The binder covers a largely helical face of a response regulator receiver domain-containing protein from Alphaproteobacteria. Leucine, isoleucine and methionine side chains give this surface a hydrophobic patch, bordered by acidic residues and neighbouring loops.

Target sequence: MGLEGVRVLLVEDESLIAMSVEDMLYDLGCTLAATAASVDEAMEKVVEGGFDFALLDINLRGREVFPVADLLAERGVPFAFASGYGAAGLPPEFRDRAVVSKPFKMNDLSVALSAALDRKA

The starting design, an 80-residue minibinder: SLEELIRQVEIAERSVERITEIFFEEVRRALEEAIREGGGREARERAAERIREWIPLFFELVRTLLEEKFDRIIRDLENL

Predicted complex (target, then binder):
């Protein structure tokens, strides 16, 4: 599937990981449309729009990322989770969503992105 | 072309440079934050914990970036 031109929101509070994801997205032909390092910032970005897909770090410090996922689902926006723990810790309502293990590999990110976009959000 | 492969190597170099810059910036910021918090034991321990997390992350990200980019470069070189 073509990923060219997909605009991505990244919710991630680790700068090293965010840069690595940006580099991978660039190689896939995607763009990093916005980043958010907190739930509050992420909620603002979701309201603003301007992206086609969101990658949500489960390991975000402070508050849980799941309210952001709820808003994305309500708006029909595709998303996937990122985790260092695999699928552990996902609420039941999100257990069918893709999870990308950290540290990311480009192929795993590509597969998760394609799966999320093929899935009706 | 060989020229395009050289350009891809240069792009990989820039990516590694940027990852390295971010790593040292984050380490510096963790230490500066500890100073702003008064330099007490708890502040120092928090900074140390963050730095310990970043070291293996840095190496894994650089390793993954180089492996993936050069796997592609080598494959393309072999198929010229």
């Amino acid at each position: 599937m073509g990923l060219e031109g997909v605009r991505v929101l990244l919710v991630e509070d680790e700068s090293l990981i965010a840069m690595s994801v940006e580099d991978m997205l660039y190689d896939l032909g995607c763009t990093l449309a916005a980043t958010a390092a907190s739930v509050d910032e992420a909620m603002e970005k979701v309201v603003e729009g301007g992206f086609d897909f969101a990658l949500l770090d489960i390991n975000l410090r402070g508050r849980e990322v799941f309210p952001v996922a709820d808003l994305l689902a309500e708006r029909g926006v595709p998303f996937a989770f990122a985790s260092g723990y695999g699928a552990a810790g996902l609420p039941p309502e999100f257990r069918d969503r893709a999870v990308v293990s950290k540290p990311f590999k480009m192929n795993d990110l590509s597969v998760a992105l394609s799966a999320a976009l093929d899935r009706k959000a | 072309s060989l020229e395009e492969l050289i350009r891809q190597v240069e792009i990989a170099e820039r990516s590694v440079e940027r990852i390295t810059e971010i790593f040292f910036e984050e380490v510096r910021r963790a230490l500066e934050e500890a100073i702003r918090e008064g330099g007490g034991r708890e502040a120092r321990e928090r900074a140390a914990e963050r730095i310990r997390e970043w070291i293996p992350l840095f190496f894994e990200l650089v390793r993954t970036l180089l492996e993936e980019k050069f796997d592609r470069i080598i494959r393309d070189l072999e198929n010229l």

Two binder helices lie against this face. The first meets the target's Ser15, Leu16, Met19 and Asp23, while the second reaches from its Glu14 to its Asp27 and also touches Pro103, Lys105 and Met106. All structures and effects described here come from computation, not experiment. Each variant is built on and compared with the working design, the best so far.

With serine 15 changed to valine, predicted binding suffers. The binder's Ser15, on the first helix, hydrogen bonds to target Asp23, which a valine side chain cannot do. That loss may matter in this setting, but the variant has no reliable pose to confirm it.

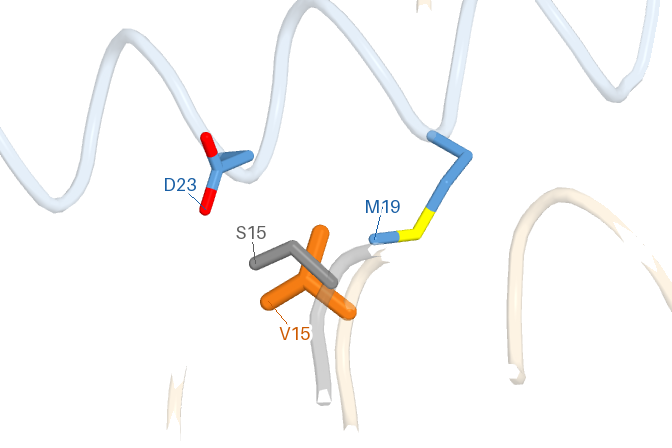
Serine 15 to valine, with the old side chain in gray, the new one in orange, and target Met19 and Asp23 in blue. Dashes in these pictures mark polar contacts in a single prediction; some don't hold up in repeat predictions, and the text doesn't count them.

By the calculations, arginine 18 to methionine with phenylalanine 23 to tyrosine appears to compromise binding severely. The original first-helix residues rest against target Met19 and Leu16, respectively. A hydroxyl beside Leu16 could be costly to bury, though the new contacts are uncertain and either mutation may be responsible.

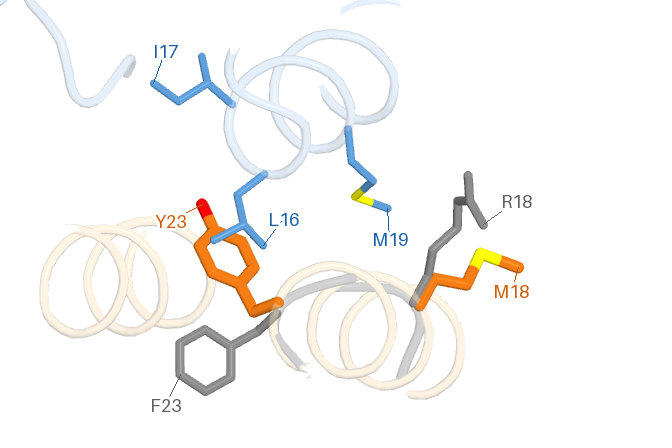
Arginine 18 to methionine and phenylalanine 23 to tyrosine, overlaid on the earlier pose, with target Leu16, Ile17 and Met19.

For isoleucine 19 to valine with glutamate 60 to alanine, expected affinity is lower. In the working design, Ile19 touches target Met19 and Glu60 leans on target Pro103. Both replacements are shorter and might leave gaps, but the variant cannot be placed well enough to tell.

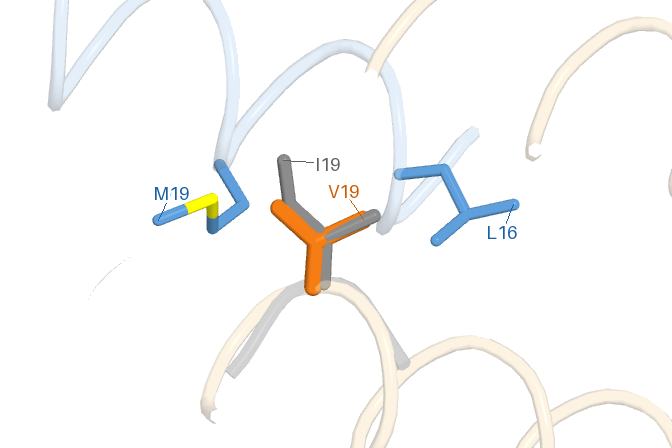
Isoleucine 19 to valine, beside target Leu16 and Met19.

When arginine 18 to tyrosine is paired with glutamate 68 to phenylalanine, modelled binding weakens. The binder's Arg18 lies on target Met19, while its Glu68 lies along target Lys105 and Met106 and hydrogen bonds to the Met106 backbone. Phenylalanine cannot keep that bond, which is one possible cause in a complex too uncertain to inspect.

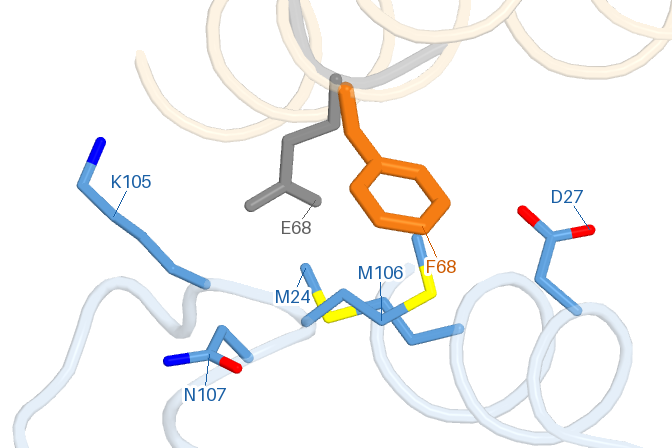
Glutamate 68 to phenylalanine, overlaid on the earlier pose, with target Lys105, Met106 and Asn107.

In the model, leucine 65 to arginine with arginine 75 to glutamate appears to impair binding. On the binder's second helix, Leu65 only grazes target Asp23, and Arg75 has no lasting contact with the target. These sparse contacts do not explain the decline, and the variant's own are unresolved.

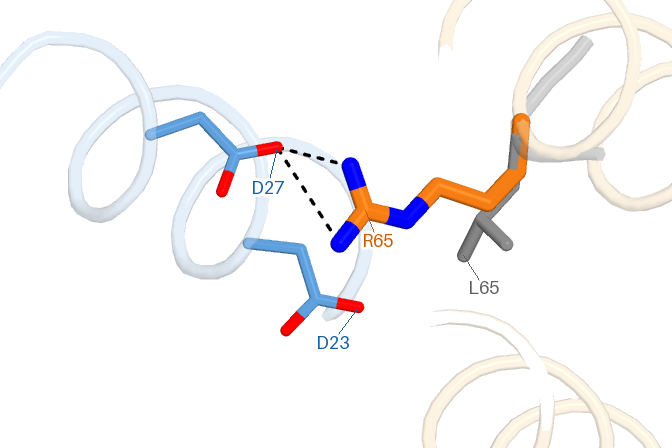
Leucine 65 to arginine, near target Asp23 and Asp27.

For leucine 61 to glutamine, computed affinity is reduced. The binder's Leu61 makes a nonpolar contact with target Leu16. No dependable pose emerges for glutamine, but its amide is plausibly a poor partner for a hydrocarbon surface that offers no hydrogen bonds in exchange for lost water.

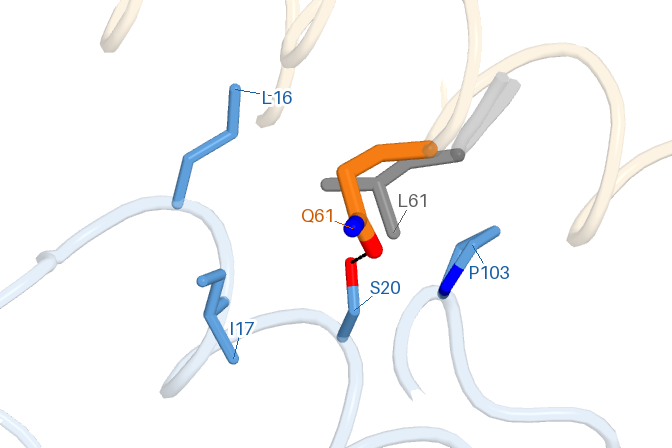
Leucine 61 to glutamine, among target Leu16, Ile17, Ser20 and Pro103.

With serine 15 to aspartate and arginine 72 to leucine, predicted binding suffers. The first mutation puts an acid where serine bonded to target Asp23, and the second removes the charge that paired with target Asp27. The new geometry is unclear, but both could worsen the match to this acidic stretch.

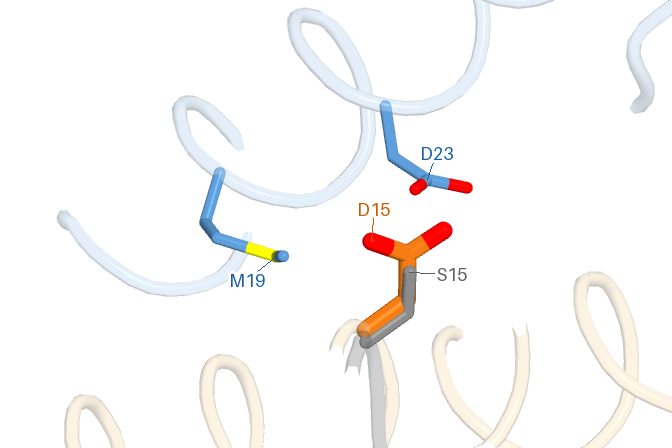
Serine 15 to aspartate, overlaid on the earlier pose, with target Met19 and Asp23.

By the calculations, glutamate 53 to lysine with leucine 65 to valine appears to weaken binding greatly. The binder's Glu53 has no steady partner on the target, and its Leu65 merely brushes target Asp23. The variant yields no trustworthy structure, leaving so large a loss unexplained.

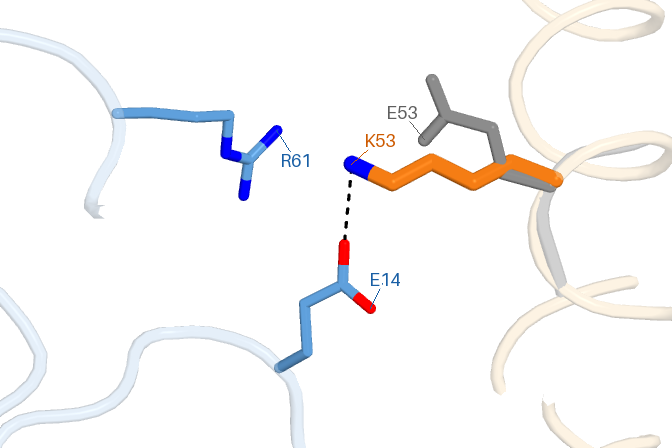
Glutamate 53 to lysine, shown with target Glu14 and Arg61.

For serine 15 to aspartate with arginine 72 to histidine, expected affinity falls. Aspartate again risks repelling target Asp23, the serine's former partner. Histidine, short and mostly uncharged at neutral pH, is unlikely to replace arginine's salt bridge to target Asp27. Without a reliable pose, both explanations remain inferences.

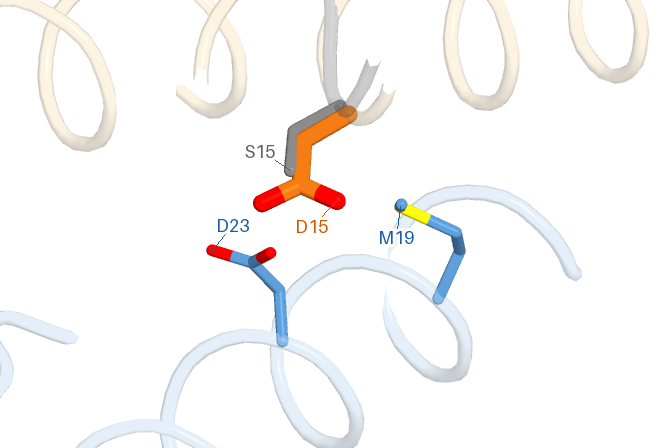
Serine 15 to aspartate, superimposed on the earlier pose, beside target Met19 and Asp23.

When serine 15 to threonine accompanies leucine 61 to valine, modelled binding is essentially unaffected. Threonine rests against target Asp23 in place of the hydrogen bond, and valine keeps the contact with target Leu16. Elsewhere, the binder's Phe23 leaves Leu16 and its Glu26 loses a hydrogen bond to the target's Ser15. The pair seems tolerated, but the starting sequence remains the working design.

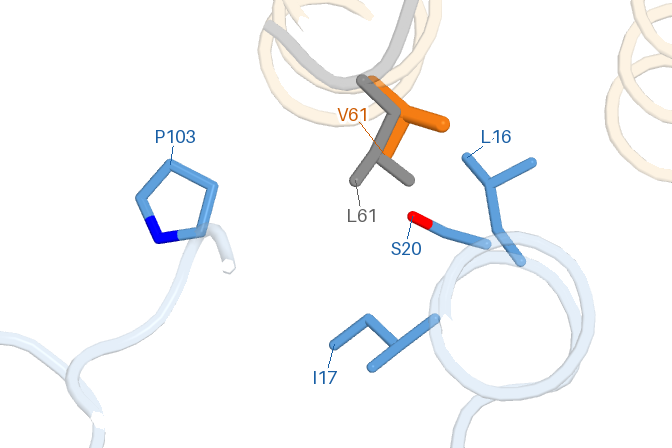
Leucine 61 to valine, among target Leu16, Ile17, Ser20 and Pro103.

In the model, tryptophan 54 to histidine with leucine 61 to glutamate appears to compromise binding severely. The binder's Trp54 donates a hydrogen bond to target Glu14, and its Leu61 sits on target Leu16. Burying a charge against that leucine is a likely penalty, although the pose is uncertain and histidine may contribute.

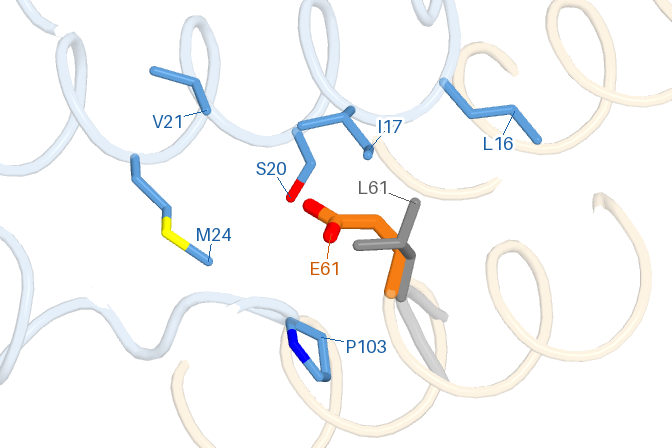
Leucine 61 to glutamate, overlaid on the earlier pose, with target Leu16, Ile17, Ser20 and Pro103.

For glutamate 53 to tyrosine with leucine 61 to methionine, computed affinity drops sharply. Of the two original residues, only Leu61 steadily touches the target, at Leu16. Methionine is also nonpolar, so its longer, more flexible chain may be at issue, but no dependable structure separates its effect from tyrosine's.

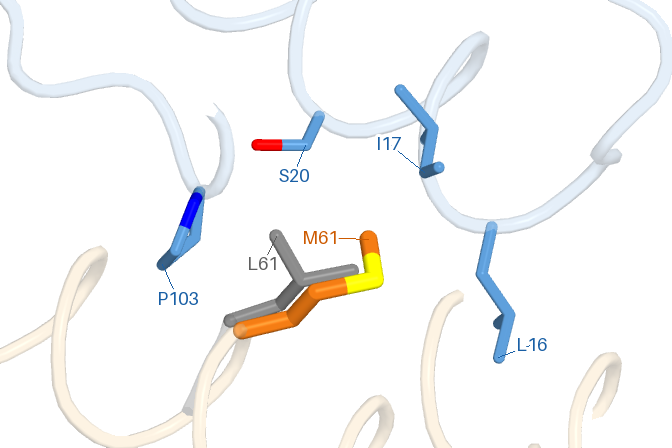
Leucine 61 to methionine, near target Leu16, Ile17, Ser20 and Pro103.

With isoleucine 19 changed to leucine, predicted binding improves greatly. Both isomers pack against target Met19, but the binder's Phe58, on the other helix, now also reaches target Leu16. Leucine branches farther from the backbone and generally suits helices better, so it may let both helices settle more snugly on the hydrophobic patch. This variant becomes the working design.

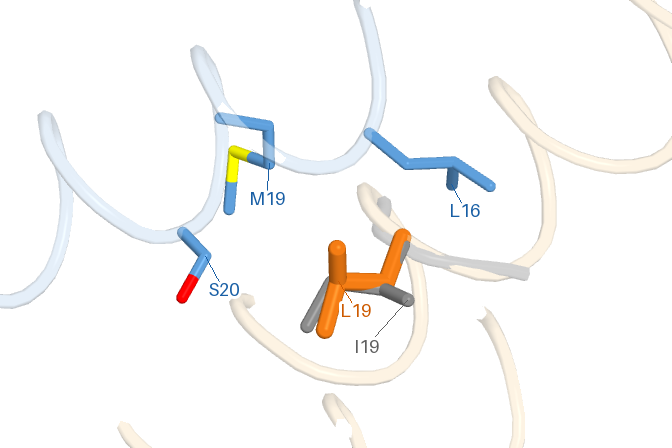
Isoleucine 19 to leucine, beside target Leu16, Met19 and Ser20.

By the calculations, leucine 57 to phenylalanine appears to damage binding badly. In the working design, Leu57 nestles against target Glu14, Leu16 and Ile17. The variant cannot be placed with confidence, and a reasonable inference is that this niche has no room for a rigid aromatic ring.

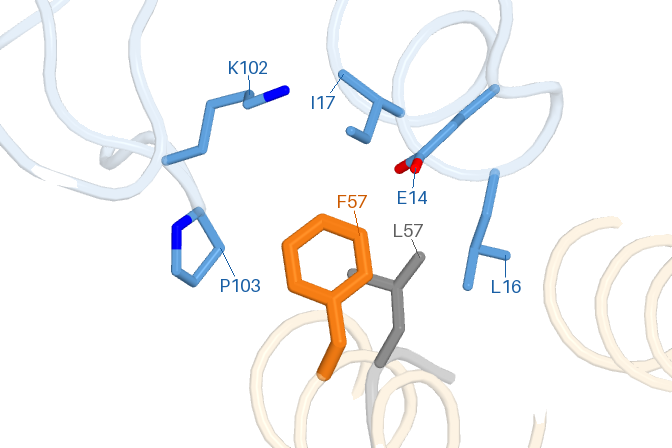
Leucine 57 to phenylalanine, with target Glu14, Leu16, Ile17 and Pro103.

For tryptophan 54 to leucine with lysine 69 to glutamate, expected affinity is about the same. Tryptophan bonded to target Glu14 and lay against Leu16, whereas leucine only skims them. Lysine's salt bridges to target Asp23 and Asp27 give way to an acid near Asp27, and the binder's Arg72 loses its bridge too. Meanwhile, target Glu14 gains a salt bridge from binder Arg50, perhaps compensating, though it also has the like-charged binder Glu26 nearby. The working design is unchanged.

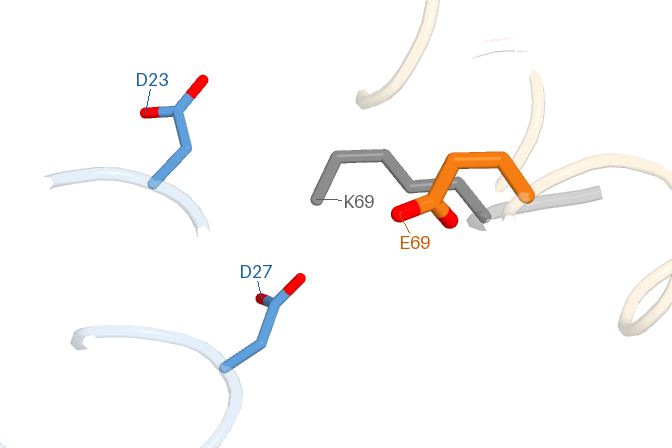
Lysine 69 to glutamate, near target Asp23 and Asp27.

When serine 15 to valine is combined with leucine 65 to arginine, modelled binding improves. Valine trades the hydrogen bond to target Asp23 for packing against both Met19 and Asp23. Where leucine hardly reached the target, arginine stretches along its Ser20 and Met24 and forms salt bridges with Asp23 and Asp27. Each mutation appeared earlier in a poorer variant, so their value probably depends on context, such as the binder's Leu19, its retained Arg75 or each other. Both enter the working design.

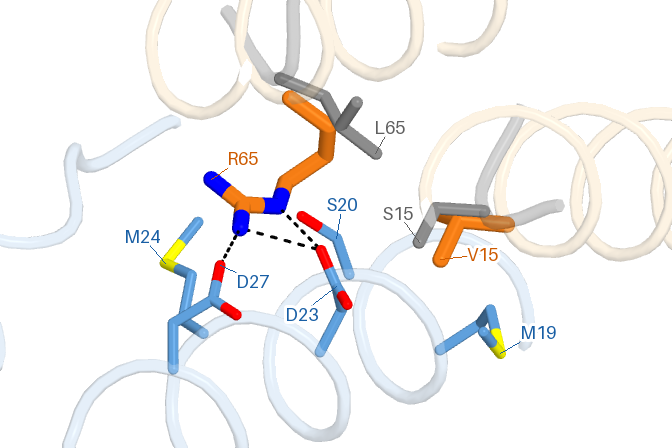
Leucine 65 to arginine and serine 15 to valine, with target Met19, Ser20, Met24, Asp23 and Asp27.

In the model, leucine 57 to lysine with glutamate 60 to aspartate appears to weaken binding greatly. Lysine forms a salt bridge with target Glu14 but gives up leucine's packing against Glu14, Leu16 and Ile17, and the shorter aspartate no longer holds contact with target Pro103. Hydrogen bonds from binder Glu26 to target Ser15 and from binder Trp54 to target Glu14 also vanish. The new ion pair apparently cannot repay these losses.

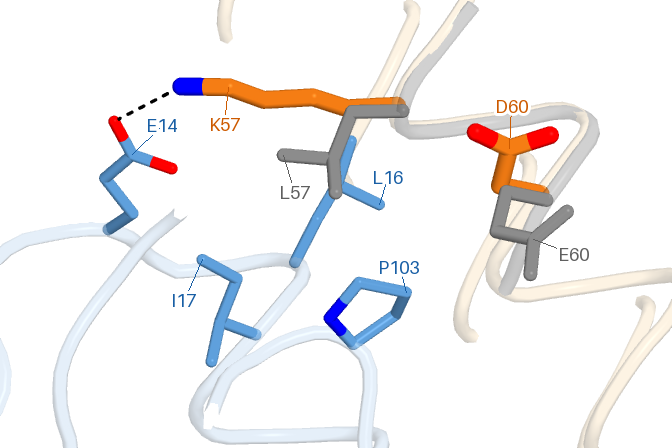
Leucine 57 to lysine and glutamate 60 to aspartate, with target Glu14, Leu16, Ile17 and Pro103.

For phenylalanine 23 to tyrosine with lysine 69 to glutamine, computed affinity is much lower. Tyrosine adds a hydroxyl to the ring that touches target Leu16, and glutamine removes the charge that paired with target Asp23 and Asp27. The pose is unresolved, but suspicion falls more on tyrosine: both variants carrying it fare very badly, while another loses Lys69 with little net change.

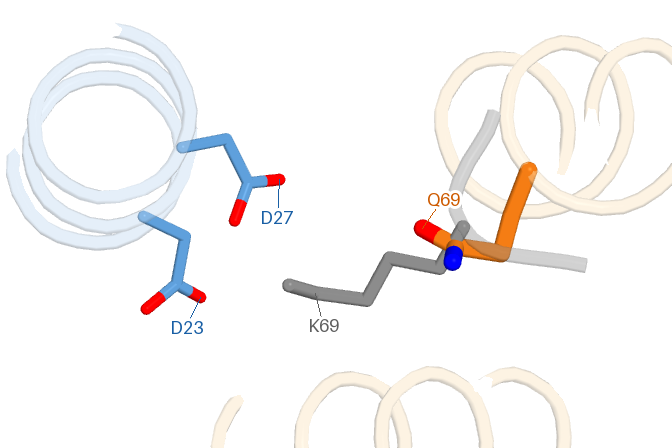
Lysine 69 to glutamine, beside target Asp23 and Asp27.

With tryptophan 54 to leucine and leucine 61 to valine, predicted binding improves. Leucine gives up the hydrogen bond to target Glu14 and only grazes that residue and Leu16. As in the earlier variant with Leu54, binder Arg50 pairs with Glu14 while binder Glu26 lies near the same acid, suggesting that removing the bulky ring opens access to it. Valine keeps only target Ser20 from the former contacts with Leu16, Ile17 and Ser20, and binder Phe23 leaves Leu16. These contacts explain the gain only in part, and neither mutation can be credited alone. Both are kept.

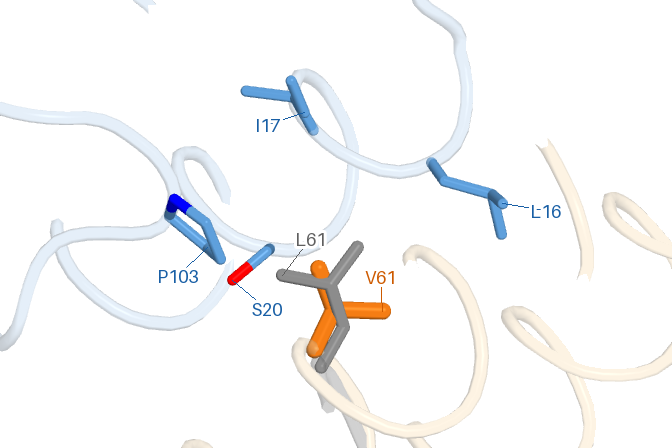
Leucine 61 to valine, shown with target Leu16, Ile17, Ser20 and Pro103.

This variant is the best overall and is predicted to bind far better than the start, from which it differs by Val15, Leu19, Leu54, Val61 and Arg65.

Final sequence: SLEELIRQVEIAERVVERLTEIFFEEVRRALEEAIREGGGREARERAAERIRELIPLFFEVVRTRLEEKFDRIIRDLENL

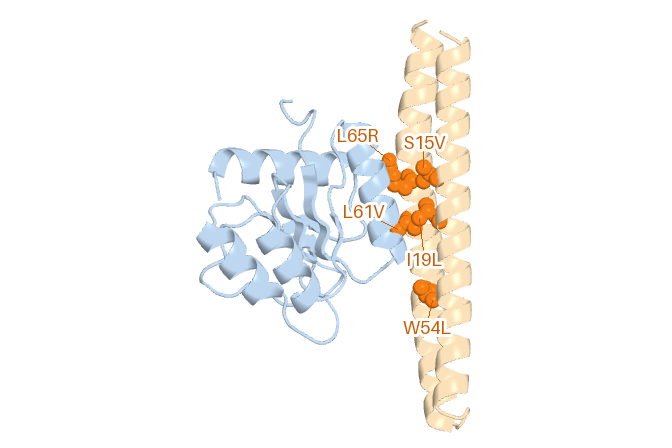
The whole final complex, with the target in pale blue, the binder in pale orange and the side chains that differ from the start as orange spheres.

The predictions favor a binder that covers the target's Leu16, Ile17 and Met19 with well-fitted nonpolar side chains. Leucine at binder positions 19 and 57 has the clearest support, with Val15, Arg18, Ile22 and Phe58 completing the cover. Shape seems to count for more than bulk, since the smaller Leu54 and Val61 are favored as a pair.

Around this patch, the predictions favor positive charge facing the target's acids: binder Arg65, Lys69 and Arg72 toward the Asp23 and Asp27 pair, and binder Arg50 toward Glu14. Glutamates at binder positions 60 and 68 supply the reach to target Pro103 and the Met106 backbone, respectively.

The predictions disfavor phenylalanine at binder position 57 and glutamine at 61. On the weaker evidence of paired mutations, they also argue against aspartate at 15, tyrosine at 23, a charge at 57 or 61, a shortened side chain at 60, and giving up Arg72.